Student: How does a small protein grip a surface where oily rings sit among charged side chains? Burying the first is favorable, but burying the second without partners is costly. The target is a bacterial UspA domain-containing protein, and the binder is an 82-residue minibinder.

Target sequence: MWMTPGAARPSTERRSDRLPPGGCKVPPSPLHAYSQGESGGREGGMEMRPSQLSRTAVPLLPPGLARGQRGVSRLVLGTDFSLRSEFALARALRLPLAHGSVFCVLHVAPVLDGQEGPGGTLSGARCLRKAVSSVCRRLRNRVDIDVREELGRGDPVEVASAVARMSGAELVVLGRPHVTYPVRALAEDSTVRRMVRHLGVSVLVVVPHPVRPYGRPLVAVDFSRESRRALELTLRLCPAPALVDVLHVVDTAAQEAELRRAHAPAERWLLLRQEREYQARVALGRFLAPYREAGRELEVRVRCGEPAEEGILAEALERGSDLLALAMSAVEARTPLTEQVLARAGCDVLVSRHLSPAS

Starting binder: MDPLVEFFKSVYQRLLQDEDKDEIMESIIDAYLREDDSSDSDSSDYSYQFEVLAKLIYAKYNGDDEEFEEAKKEFLKLLREL

Tutor: Every structure and binding outcome we discuss is a computer prediction, not a measurement. The starting binder, our initial working design, has no reliable placement on the target.

Student: Is F50N+E67Y tolerated without loss of affinity?

Tutor: No, predicted affinity is lost. Binder helix 3 gives up an aromatic ring, and helix 4 gains one in place of an acid. Neither version docks convincingly, so contacts cannot explain the loss.

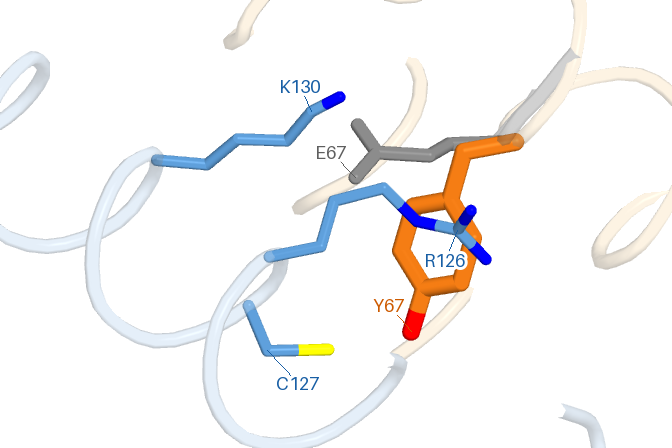
E67Y near target Arg126, Cys127 and Lys130, with the old side chain gray, the new one orange and target residues blue. The close-ups each come from a single predicted structure, whose polar contacts are dashed; the text counts only contacts that most of the models share.

Student: What does Y48R+F50K do to the strength of the complex?

Tutor: It weakens the modelled complex. Two aromatics in helix 3 become flexible, positively charged residues, and the binder still finds no definite seat.

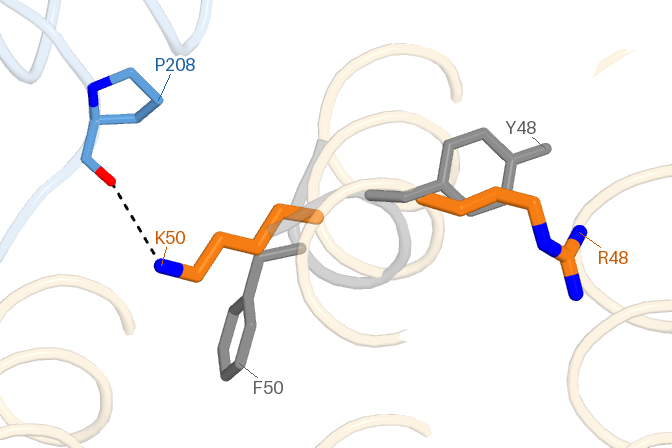
Y48R+F50K, shown with target Pro208.

Student: If Y58K+N62W were made, would binding suffer?

Tutor: Yes, it is expected to. Helix 3 trades a phenol for an amine and a small amide for a bulky indole. With placement uncertain before and after, I cannot blame either swap.

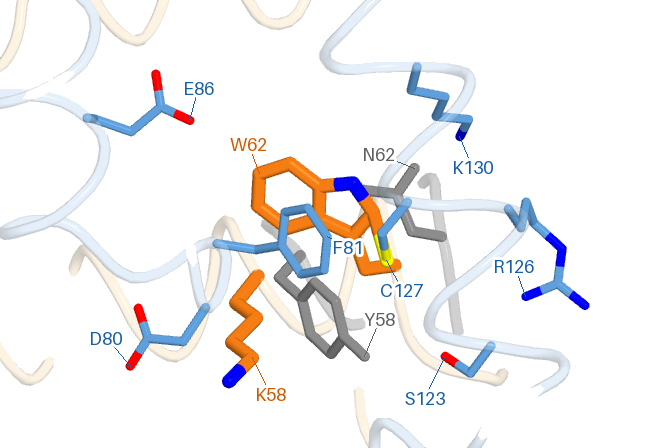
Y58K+N62W with target Asp80, Phe81, Glu86, Ser123, Arg126, Cys127 and Lys130.

Student: So if I introduce I28V+Y61M, does binding go down?

Tutor: Yes, predicted binding drops. This candidate trims a methyl group from helix 2 and replaces a ring with a flexible thioether in helix 3. There are still no trustworthy contacts to interpret.

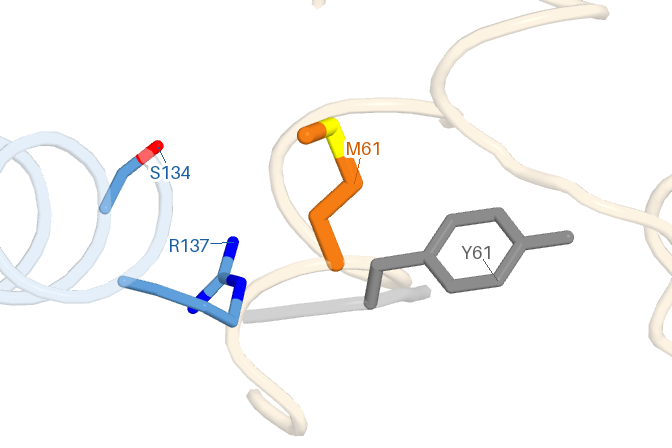
Y61M near target Ser134 and Arg137.

Student: Is D22N+E51D tolerated without losing affinity?

Tutor: No, computed affinity falls. Neutralizing an acid in helix 2 and shortening another in helix 3 leaves the docking unresolved. The starting sequence remains the working design.

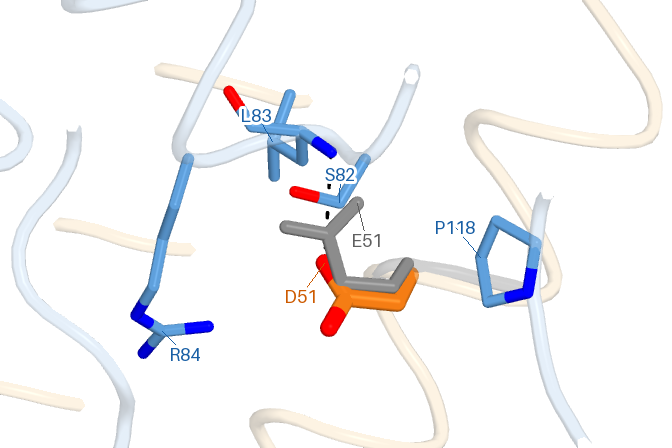
E51D with target Ser82, Leu83, Arg84 and Pro118.

Student: What does D36K+N62L do to the strength of the complex?

Tutor: It strengthens it in the prediction, and a defined interface appears. In binder helix 2, Lys36 hydrogen-bonds to the backbone of target Pro208. Lysine can donate to a carbonyl oxygen, which a charged aspartate cannot. In helix 3, Leu62 rests against target Cys127, a good nonpolar match, while its backbone hydrogen-bonds to target Arg126. Either swap could be responsible, and both enter the working design.

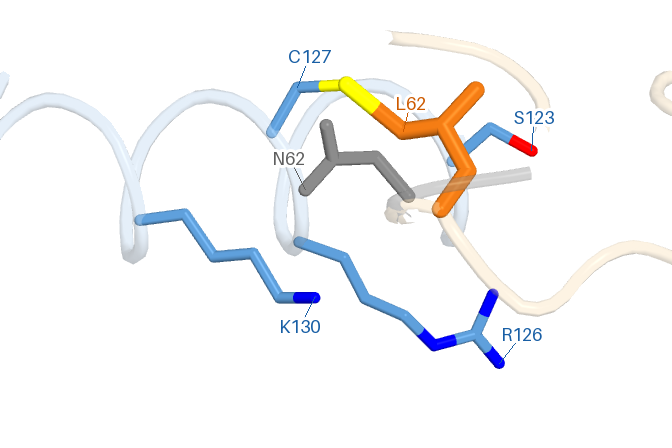
N62L beside target Ser123, Arg126, Cys127 and Lys130.

Student: If I29V+F50L were made next, would binding suffer?

Tutor: Yes, predicted binding would suffer badly. In the working design, Ile29 of helix 2 lies against target Phe87, while Phe50 only grazes target Leu83. With both side chains smaller, the binder loses its defined placement. Valine may fall short of the target ring, or Phe50 may support the binder's own fold.

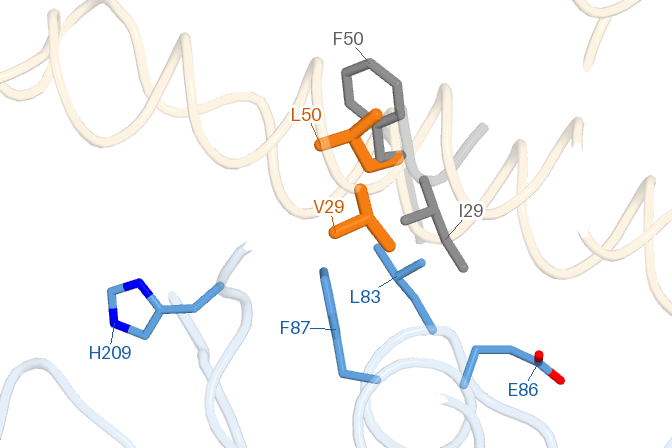
I29V+F50L with target Leu83, Glu86, Phe87 and His209.

Student: So if I introduce K36A+Y58R, does binding go down?

Tutor: Yes, it drops sharply in the model, and the docking becomes unreliable. Alanine cannot make the side-chain hydrogen bond that binder Lys36 offers target Pro208. Binder Tyr58 packs against target Phe81 and Glu86 and hydrogen-bonds to that glutamate. Arginine could pair with the acid in principle, but may replace the ring's packing poorly. The two effects cannot be separated, and we keep Lys36 and Tyr58.

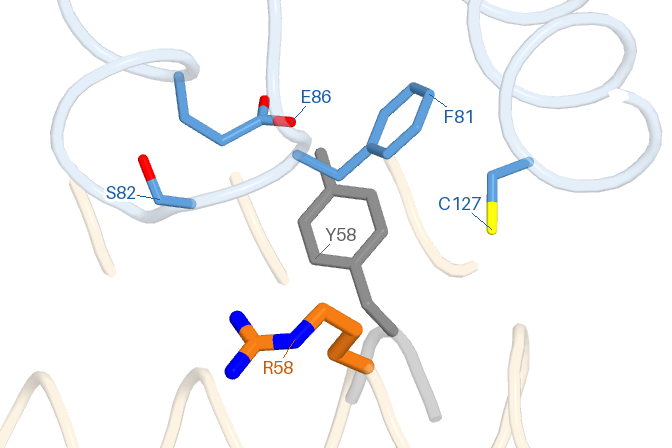
Y58R with target Phe81, Ser82, Glu86 and Cys127.

Student: Is S44N+D45K tolerated without loss of affinity?

Tutor: Yes, and predicted affinity even improves greatly, so both swaps join the working design. These binder loop positions make no lasting target contact before or after. The binder shifts, however, bringing its Ile28 against target Leu83 and its Leu33 against target Pro208. Reversing a charge or altering the loop's shape might favor that hydrophobic packing, but local contacts do not explain the gain.

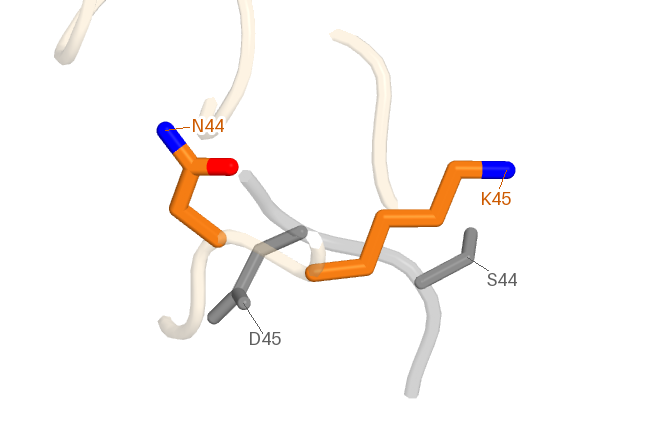
S44N+D45K, with no target residue close enough to draw.

Student: What does M25I+I29M do to the strength of the complex?

Tutor: It strengthens the modelled complex, and this candidate becomes the working design. In helix 2, Ile25 leans on target Glu86 just as methionine does. Met29 keeps the old contact with target Phe87 and also reaches Glu86 as the binder repositions. Its longer, unbranched chain may fit across both the ring and the glutamate's carbon stem, though the credit belongs to the pair.

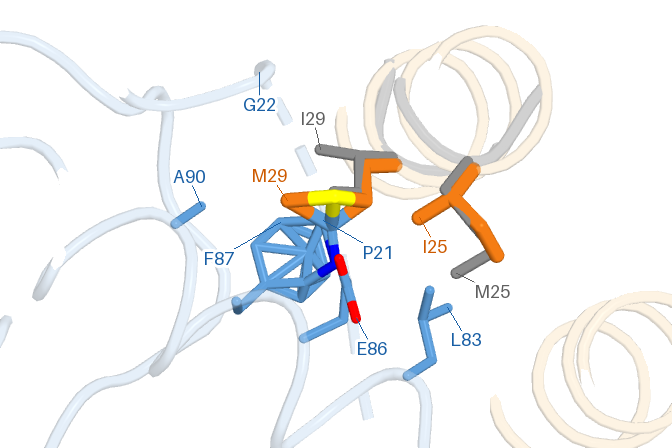
M25I+I29M with target residues including Leu83, Glu86, Phe87 and Ala90.

Student: If M29L+E51V were made, would binding suffer?

Tutor: Yes, severely, according to the prediction, and no dependable placement survives. Glu51 in binder helix 3 hydrogen-bonds to the backbone of target Leu83 and Arg84, forms a salt bridge with Arg84, and packs against Leu83 and Tyr181. Valine's side chain can make none of those polar bonds. The earlier candidate with aspartate here also fares worse, so reach may matter alongside charge. Neither candidate isolates position 51, though, and branched Leu29 might also fit target Glu86 and Phe87 less well than methionine.

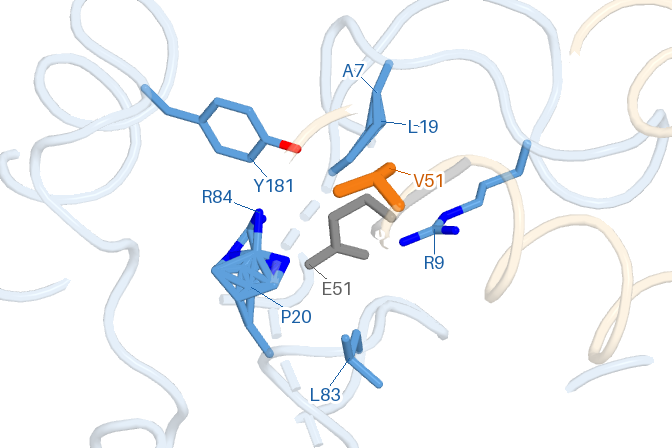
E51V with target residues including Leu83, Arg84 and Tyr181.

Student: So if I introduce D22Q+E67D, does binding go down?

Tutor: No, predicted binding goes up, and both swaps are carried forward. In helix 2, Asp22 hydrogen-bonds to target Ser134. After the binder shifts, Gln22 instead bonds to target Glu86 and Arg138 and packs against the arginine. An amide both donates and accepts hydrogen bonds, which plausibly suits a spot between opposite charges. In helix 4, Asp67 just brushes target Ser123, whereas Glu67 has no persistent contact. That points toward Gln22 without proving it responsible.

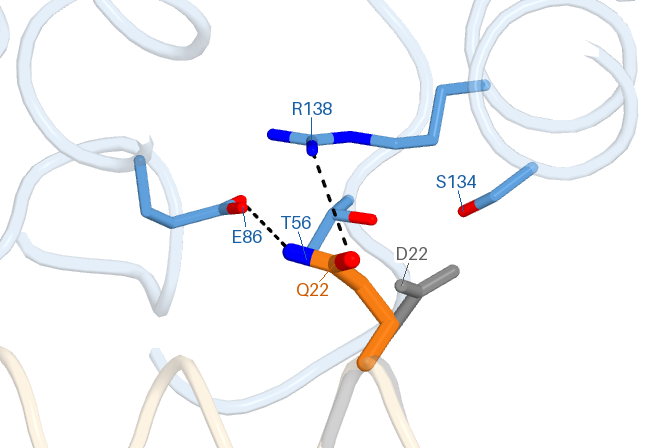
D22Q with target Thr56, Glu86, Ser134 and Arg138.

Student: Is S38T+G63W tolerated without loss of affinity?

Tutor: No, much of the predicted affinity is lost. Position 38 in helix 2 has no stable target contact either way. Binder Gly63, in a loop, lightly touches target Cys127 and Lys130, while tryptophan presses against Cys127 and the binder moves. The added packing does not explain the loss. Perhaps the loop needs glycine's flexibility, or the indole displaces better contacts.

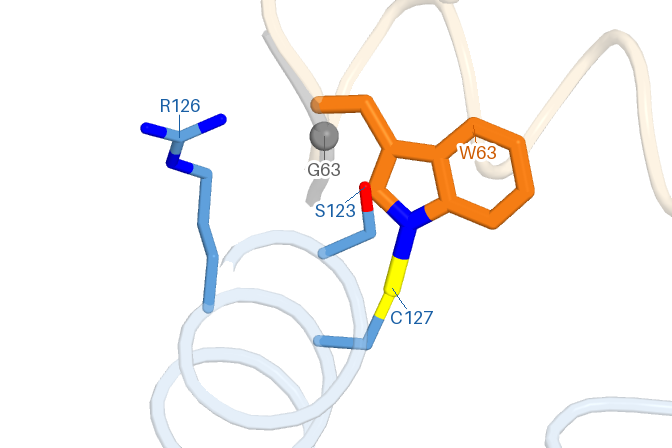
G63W near target Ser123, Arg126 and Cys127.

Student: Which design comes out best overall?

Tutor: The working design carrying D22Q+M25I+I29M+D36K+S44N+D45K+N62L+E67D. It is predicted to bind far better than the start, with a confidently modelled interface.

Final binder: MDPLVEFFKSVYQRLLQDEDKQEIIESIMDAYLREKDSSDSDSNKYSYQFEVLAKLIYAKYLGDDEDFEEAKKEFLKLLREL

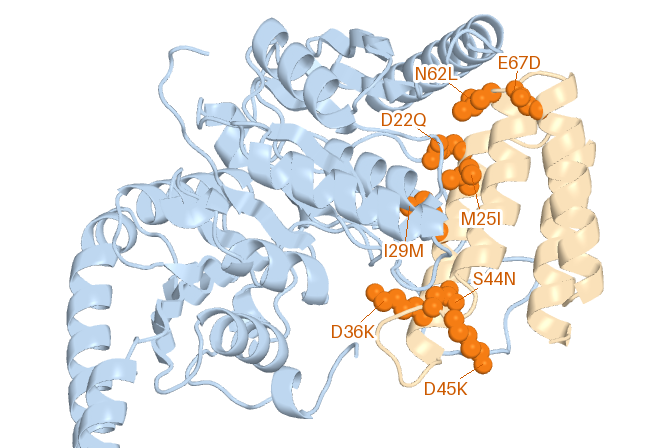
The final complex, with the target pale blue, the binder pale orange and side chains that differ from the start as orange spheres.

Student: So what does this target want from a binder?

Tutor: The predictions favor two helices that combine nonpolar packing with well-placed hydrogen bonds. On binder helix 2, Ile25, Ile28, Met29, Tyr32 and Leu33 cover target Leu83, Glu86, Phe87 and the loop around Pro208, with Tyr32 also bonding to target His178. Polar residues flank them: Lys21 bonds to target Ser134, an amide at 22 bridges target Glu86 and Arg138, and a long donor at 36 reaches the Pro208 backbone.

On helix 3, they favor glutamate at 51 for the backbone of target Leu83 and Arg84, although its salt bridge is not seen in the final model. Tyrosine at 58 covers target Phe81 and bonds to Glu86, Tyr48 meets target Tyr181, and leucine at 62 lies against target Cys127 and Lys130. Outside the interface, the binder loop does better with Asn44 and Lys45.

The warnings all come from paired swaps, so each is tentative. The predictions discourage removing the polar groups at binder positions 36 and 51, putting valine or leucine at 29, replacing Phe50, exchanging Tyr48 or Tyr58 for a positive charge, and crowding position 63 with a large ring.